A nanobody against DNA-directed RNA polymerase subunit P

The target, DNA-directed RNA polymerase subunit P, has the sequence: MMSKILKPETAAEPKGYKGFLYIKCRKCGEVHAFCTRERINGSICPCCGARTFFTEPLKVMRIYCECGLYTRYMTNLKEEMFDANCINCGSLVAVKYNSRKNRYETIRE

The binder, a nanobody, starts as: QVKLEESGGGSVQAGGSLRLSCAASGHISSNYIMGWFRQVPGKEREGVARIRSGGGKIWYADSVRDRFTISQDNAKNTVYLQMNSLKLEDTAIYYCTLVQFFYGVYYYDAFVWGQGTQVTVSS

Backbone model:
């Protein structure tokens, strides 16, 4: 059950992501932040159990917290702006999509 | 080191009821999701019902909606699954699961699974 999420056809595709992921579930819409040590090309939702395959390139999201921690997520979100929790101190950090750089960046102000 | 203690299950005729329980012990955060997956031999596991701690969101698979009810006792880190109007296709091994969140993040490799409890529905 906890095996990596793979494409329906084969397990051997070289694509995938590891490290910190910020993924919206395709079935229930819940967004989950998690970390994986192994490269995966999709994930199982901890709420509903549905699989979300990463069929489009994920975008970088850069979280700079006031506590000093920098965290880099890969995300499938398309919203312009949202809040994410810092993994060190739990504070909410606002991020906004920067279309010029094609990534989410922390809003500093 | 989180442990899940499962109880309930057994055999029942179609139309009957069963109640499953799952208690978590160990170092448990205030923010977690508990619930059940089930597996029929030779098939993949499927989610059945899950509930987030603290009176949080509940999710049910479409196949069990309106027949199964998940509930929790947060003081005991325990969840219950009331299974009513049981059908032959509900026969499976039911696995209690837990995933913990720390500051909104969890480790994908660290889902906790129970040993499983057999539910058998006969005609």
């Amino acid at each position: 059950m906890m095996s990596k999420i793979l494409k329906p056809e084969t397990a051997a595709e070289p694509k995938g992501y590891k490290g910190f992921l910020y993924i919206k579930c395709r079935k229930c819409g819940e967004v989950h932040a998690f970390c994986t040590r192994e490269r995966i090309n999709g994930s199982i939702c901890p709420c509903c159990g549905a699989r979300t395959f990463f069929t489009e390139p994920l975008k970088v999201m850069r979280i700079y917290c006031e506590c000093g921690l920098y965290t880099r997520y890969m995300t499938n979100l398309k919203e312009e702006m949202f809040d994410a929790n810092c993994i060190n101190c739990g504070s909410l950090v606002a991020v906004k999509y920067n279309s010029r750089k094609n990534r989410y960046e922390t809003i500093r102000e | 080191q989180v442990k899940l203690e499962e109880s309930g299950g057994g055999s029942v005729q179609a139309g009957g009821s069963l109640r499953l329980s799952c208690a978590a012990s160990g170092h448990i955060s205030s923010n977690y999701i508990m619930g059940w997956f089930r597996q029929v031999p030779g098939k993949e596991r499927e989610g059945v019902a899950r509930i987030r701690s603290g009176g949080g969101k509940i999710w049910y698979a479409d196949s069990v909606r309106d027949r199964f009810t998940i509930s929790q006792d947060n003081a005991k880190n325990t969840v219950y699954l009331q299974m009513n109007s049981l059908k032959l296709e509900d026969t499976a091994i039911y696995y209690c699961t837990l995933v913990q969140f720390f500051y909104g993040v969890y480790y994908y490799d660290a889902f906790v699974w129970g040993q499983g409890t057999q539910v058998t529905v006969s005609s």

The site centers on a target strand running through A33, F34 and C35, followed by a loop bearing T36 and R37. Target loops containing P46 to C48 and I87 to C89 flank it. The binder's CDR3 pairs with the strand through backbone hydrogen bonds, while CDR1, CDR2 and part of the framework gather around target P46 to G49. Residues are numbered sequentially along each chain, without an antibody numbering scheme.

All structures and effects described here are computed predictions, and real binding may differ. Each step makes replacements in the parent sequence, meaning the best design so far, and is judged against it.

The first step makes V99I and V105W in CDR3. Binder V99 only grazes target P46, while V105 rests on target A33, F34 and I87. What the pair produces is tighter predicted binding, and the variant becomes the parent sequence. I99 remains marginal, but W105 reaches target F20 while keeping A33 and I87. The broad indole probably covers this nonpolar patch better than valine, although the two replacements are not tested apart.

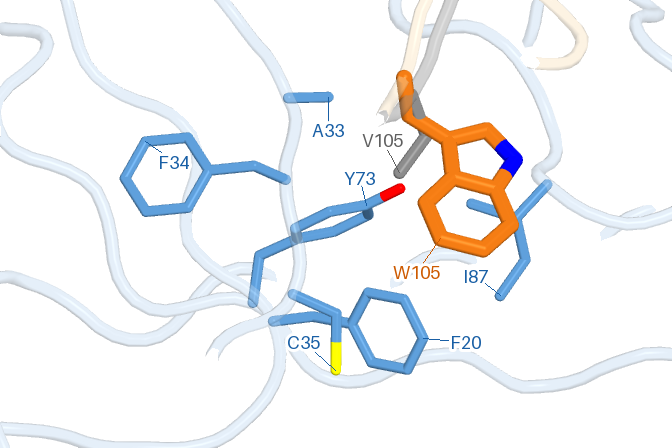
Binder V105W beside target F20, A33, F34 and I87, with the old side chain gray, the new one orange and target residues blue. These views use one predicted model apiece and draw its polar contacts as dashes; the text follows the consensus of the predictions, so the two can differ.

The next step makes R52K and K57Q in CDR2. Binder R52 has no lasting contact, and K57 forms a salt bridge with target E30. The pair may leave predicted potency about equal, and the parent sequence is kept. Neither new residue holds a contact, and binder R50 no longer packs against target P46. The lost salt bridge seems to contribute little, as is common for charge pairs exposed to water.

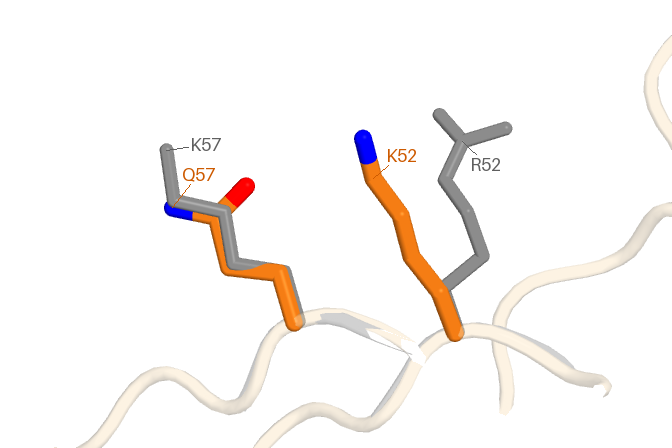
Binder K57Q and R52K, with the old binder laid onto the new pose and no target residue near enough to draw.

W105V and Y108G follow, both in CDR3. Binder W105 covers target F20, A33 and I87. Y108 lies against target F34, T36, I40 and S43, and hydrogen-bonds to the backbone of C35 and I44. Predicted affinity is greatly worsened, and the variant is set aside. V105 loses target F20, G108 keeps only the backbone bond to C35, and binder R50 loses its packing on target P46 and C47. Reduced surface coverage and the flexibility of glycine could both contribute.

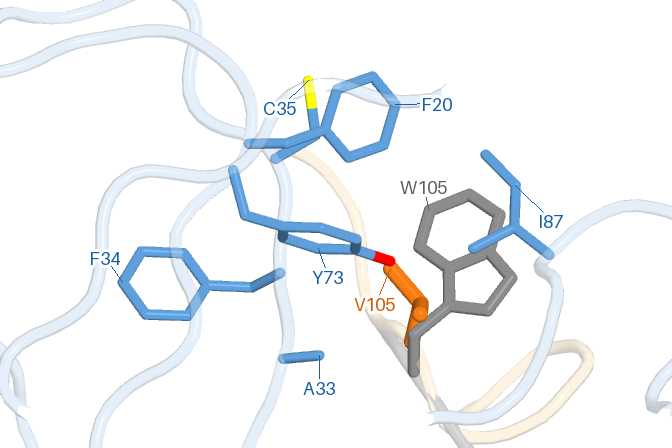
Binder W105V beside target F20, A33, F34 and I87.

W105G and Y108G remove the same side chains altogether, one from the target's F20 patch and the other from around F34 and I40. Once they are made, the binder is expected to grip far more loosely, so the parent sequence stands. No reliable pose emerges. The glycines plausibly both strip away packing and loosen the segment that must pair with the target strand.

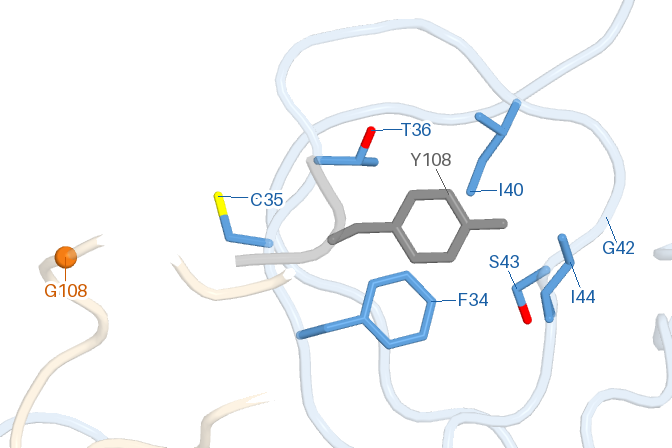
Binder Y108G laid onto the parent's pose, near target F34, C35, T36 and I40.

The next step combines F101S and Y106E in CDR3. Binder F101 touches target P46, while Y106 lies against F34 and P46 and pairs with the backbone of A33 and C35. According to the prediction, the variant binds much worse, and it is dropped. Its placement is too uncertain to read contacts from. Aromatic rings stack well on proline and phenylalanine, so polar substitutes may suit this surface poorly, but neither replacement can be singled out.

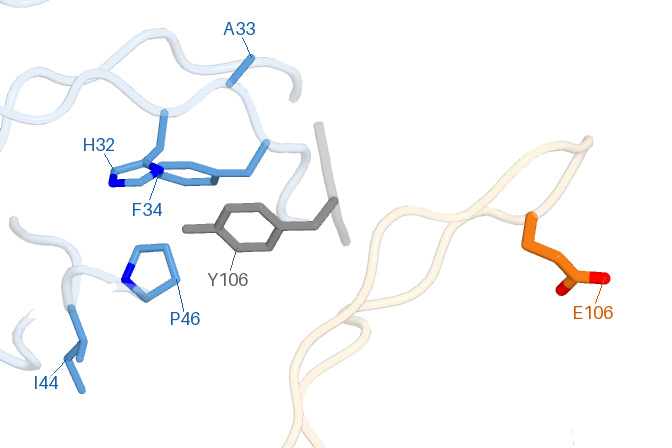
Binder Y106E laid onto the parent's pose, near target H32, A33, F34 and P46.

Y108H alone changes the binder ring that lies against target F34, T36, I40 and S43. What it produces is essentially unaltered predicted binding, and tyrosine stays. Histidine gives up target T36 but keeps the other packing and the hydrogen bonds to C35 and I44, while binder Y107 gains contact with target R37. A smaller polar ring apparently serves about as well here.

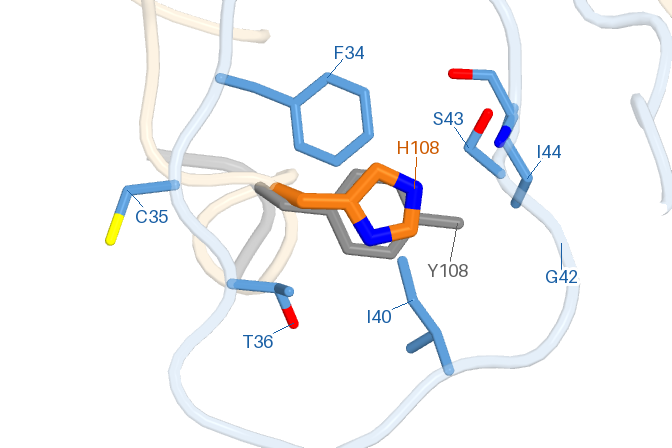
Binder Y108H among target F34, C35, I40, S43 and I44.

F101W and G104S enlarge two CDR3 residues. Binder F101 rests on target P46, and G104 brushes target A33. The pair may render the binder less potent, by the prediction, and is not kept. W101 still meets target P46, and S104 now touches N85. The contacts do not explain the decline, though serine may restrict a backbone shape that glycine allows.

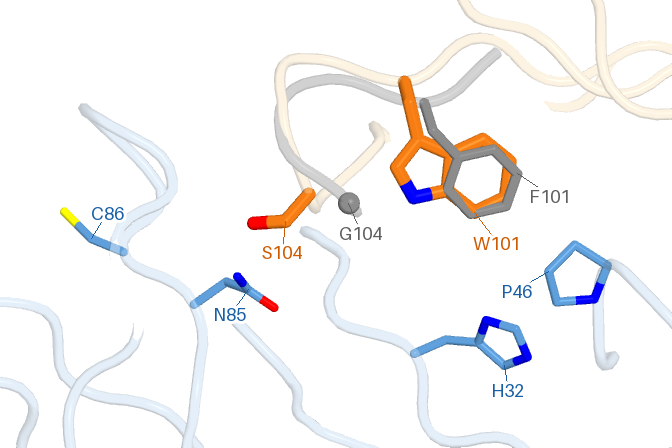
Binder F101W and G104S near target H32, P46, N85 and C86.

G54S in CDR2 is then paired with Y108D. Binder G54 makes no stable contact, while Y108 spans target F34 to I44. Predicted affinity is improved, and this variant becomes the parent sequence. S54 also stays clear of the target. D108 gives up target I40, S43 and I44, keeps F34, T36 and the backbone bond to C35, and adds a hydrogen bond to T36. Binder W59 now meets target E30, and Y107 meets target R37. A short hydrogen-bond acceptor seems well suited to the threonine, and the nearby arginine may favor its negative charge, though a contribution from G54S cannot be excluded.

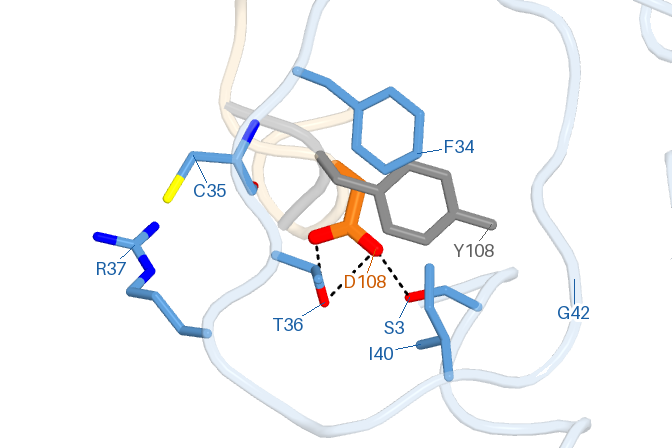
Binder Y108D beside target F34, C35, T36 and R37.

D108Q puts a longer, neutral side chain in place of the binder aspartate bonded to target T36. Once it is made, the binder is expected to grip more loosely, and aspartate is retained. Glutamine keeps target F34 and C35 but leaves T36 for S43 and the backbone of I44, much as histidine does. Binder W59 also loses target E30. This single replacement supports the inference that the T36 bond, the charge or both give aspartate its advantage.

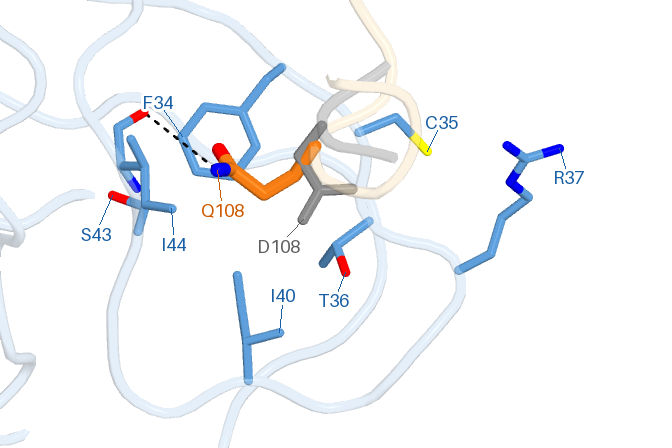
Binder D108Q among target F34, T36, S43 and I44.

The next step makes R50S in CDR2 and Y107L in CDR3. Binder R50 hydrogen-bonds to the backbone of target P46 and lies against C47, while Y107 rests on target C35 and R37. According to the prediction, the variant binds worse, and the parent sequence stands. S50 bonds to the backbone of target C47 instead, and L107 keeps only C35. Binder F37, W59 and F101 each lose a contact as well, suggesting a wider shift to which either replacement could contribute.

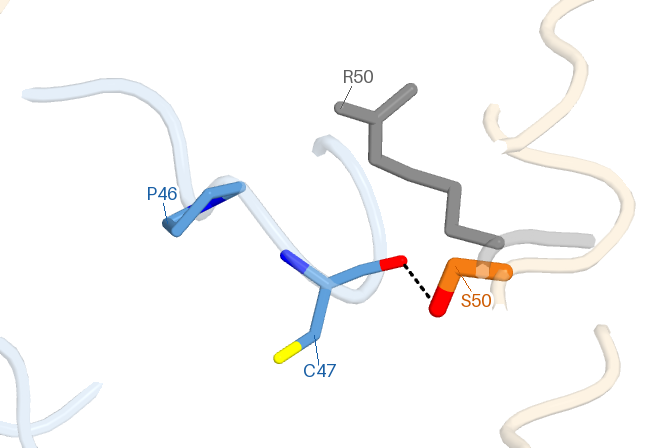
Binder R50S beside target P46 and C47.

W105G is next combined with D109E in CDR3. In the present parent, binder W105 covers target F20, A33, C35 and I87 and hydrogen-bonds to the backbone of I87. D109 forms a salt bridge with target R37. What the pair produces is far weaker predicted binding, and it is discarded. The model finds no dependable pose. Since glutamate preserves the charge, loss of the indole is the likelier cause, though the extra length at 109 may also matter.

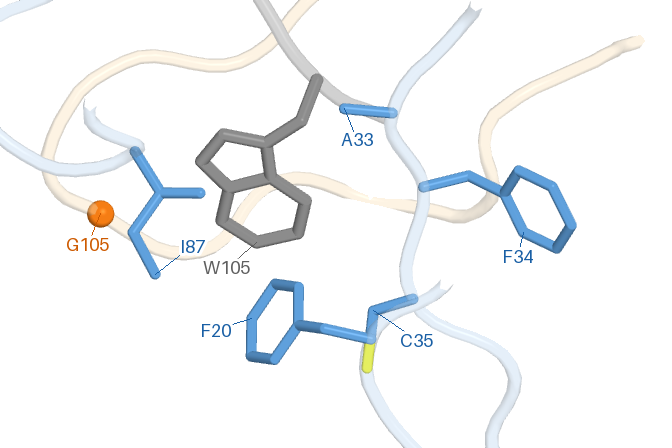
Binder W105G laid onto the parent's pose, near target F20, A33, C35 and I87.

Y107L is now made alone, replacing the binder ring that lies against target C35 and R37. It may render the binder far less potent in the prediction, so tyrosine stays. Leucine only skims those residues. A flat aromatic face can lie along an arginine in a way that a branched aliphatic group cannot, which probably accounts for the loss. The contacts do not explain why the decline is milder when R50S is also present.

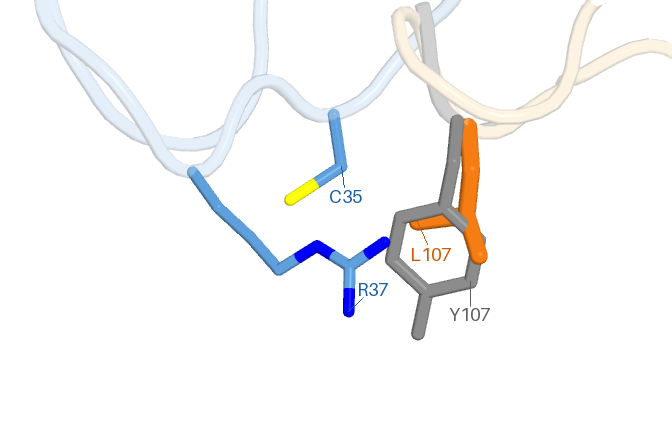
Binder Y107L beside target C35 and R37.

W105F puts a smaller aromatic ring in place of the binder indole that covers the target's F20 patch and bonds to I87. Predicted affinity is worsened, and tryptophan is retained. Phenylalanine keeps the packing partners and adds target F34 and Y73, but the hydrogen bond disappears, as does the contact of binder I33 with target P46. Phenylalanine has no ring NH to donate, so tryptophan's combination of breadth and a donor may matter more than touching additional residues.

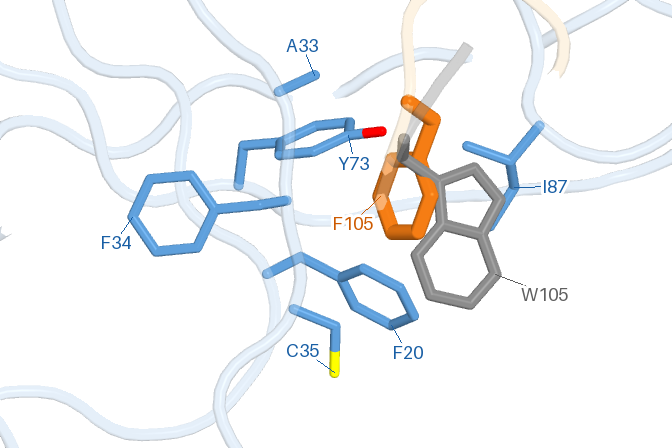
Binder W105F among target F20, A33, F34, Y73 and I87.

S54G and W105V return two binder positions to their starting residues. S54 has no regular partner, while W105 spans target F20, A33, C35 and I87. Once these replacements are made, the binder is expected to grip far more loosely, and neither is kept. No pose can be assigned with confidence. Valine offers neither the reach nor the donor of tryptophan, making position 105 the probable cause, though S54G is not isolated.

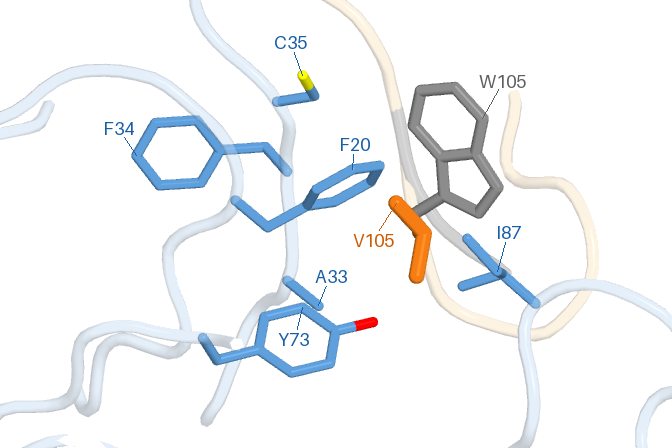
Binder W105V near target F20, A33, C35 and I87.

R50L and Y107R replace the binder arginine bonded to target P46 and the binder tyrosine resting on target C35 and R37. According to the prediction, the variant binds much worse, and it is set aside. Its pose is unresolved. Leucine's side chain cannot hydrogen-bond, and arginine at 107 would bring a like charge close to target R37, so either change could be responsible.

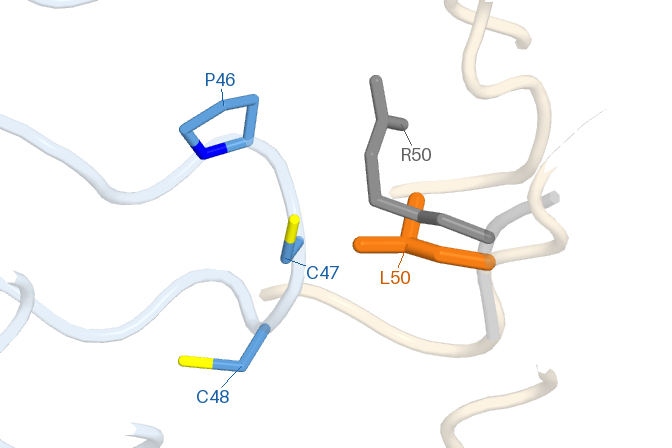
Binder R50L near target P46, C47 and C48.

I33E introduces a charge in CDR1, where the binder isoleucine lies against target P46 and C47. What it produces is much tighter predicted binding, and the variant becomes the parent sequence. E33 itself has no persistent target contact. Binder F37 moves from target I44 to P46 as F101 leaves that proline, binder G47 forms a backbone hydrogen bond with target C48, and Y106 packs against target A33. The effect appears indirect. Glutamate may let the framework settle against this target loop, but the contacts do not establish why the gain is so large.

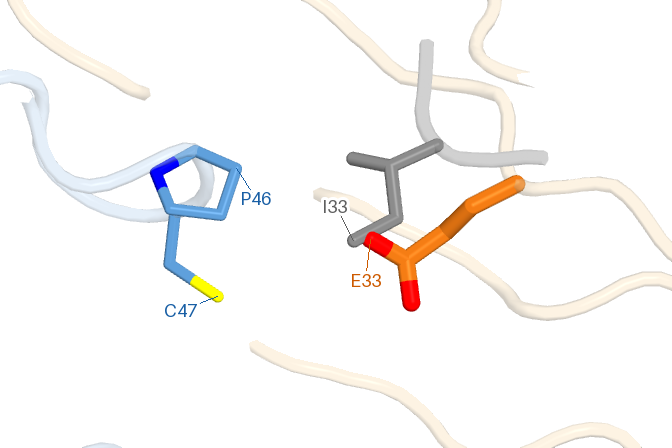
Binder I33E near target P46 and C47.

R50W puts an indole in place of the binder arginine that bonds to the backbone of target P46 and rests on C47. It may render the binder far less potent, as modelled, and arginine stays. Tryptophan makes the same contacts, although binder W59 loses target E30. So small a difference hardly explains the result, and the lost positive charge or the rigid bulk of the ring may be responsible.

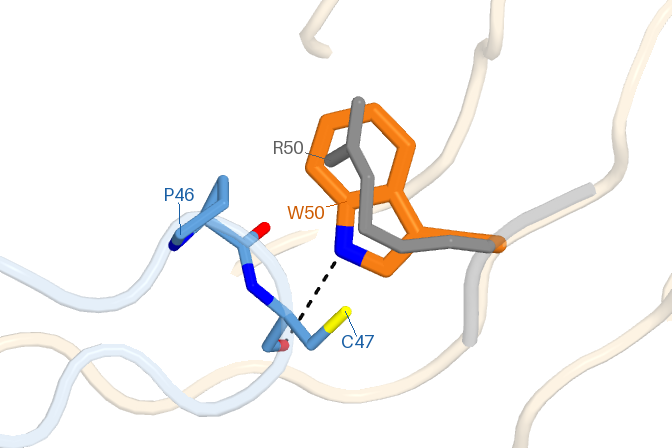
Binder R50W beside target P46 and C47.

The best design carries I33E, G54S, V99I, V105W and Y108D. It has a confidently modelled interface and is predicted to bind far better than the starting nanobody.

Its sequence is: QVKLEESGGGSVQAGGSLRLSCAASGHISSNYEMGWFRQVPGKEREGVARIRSSGGKIWYADSVRDRFTISQDNAKNTVYLQMNSLKLEDTAIYYCTLIQFFYGWYYDDAFVWGQGTQVTVSS

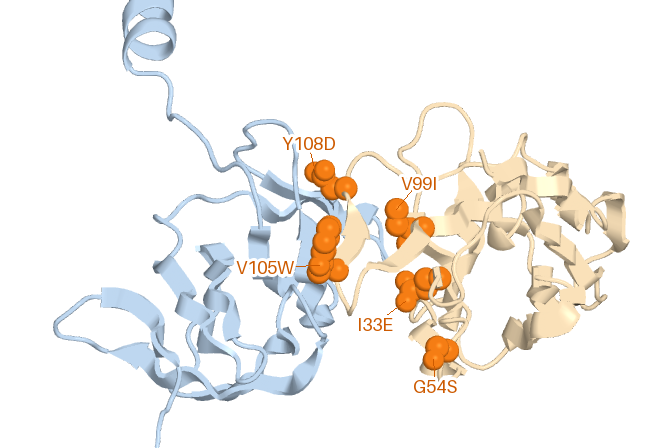
The final complex, with the target pale blue, the binder pale orange and side chains that differ from the start as orange spheres.

For this target, the predictions favor a CDR3 that pairs with the backbone of target A33 and C35 through binder positions 106 and 108, with a distinct chemistry at each position along it. Tryptophan at 105 covers target F20, A33 and I87 and offers a hydrogen bond. Tyrosine at 107 lies against target R37, and aspartate at 108 bonds to target T36. Y106 packs on target F34 and P46, and D109 pairs with target R37, though neither is varied alone.

Around target P46 to C48, the predictions favor arginine at binder position 50, close framework contact through F37 and G47, and glutamate over isoleucine at 33, even without a direct contact. The salt bridge from binder K57 to target E30 appears dispensable. They disfavor smaller residues at 105, leucine at 107, glutamine at 108 and tryptophan at 50, along with combinations that put glycine into the strand-pairing segment or exchange its aromatic rings for charged side chains.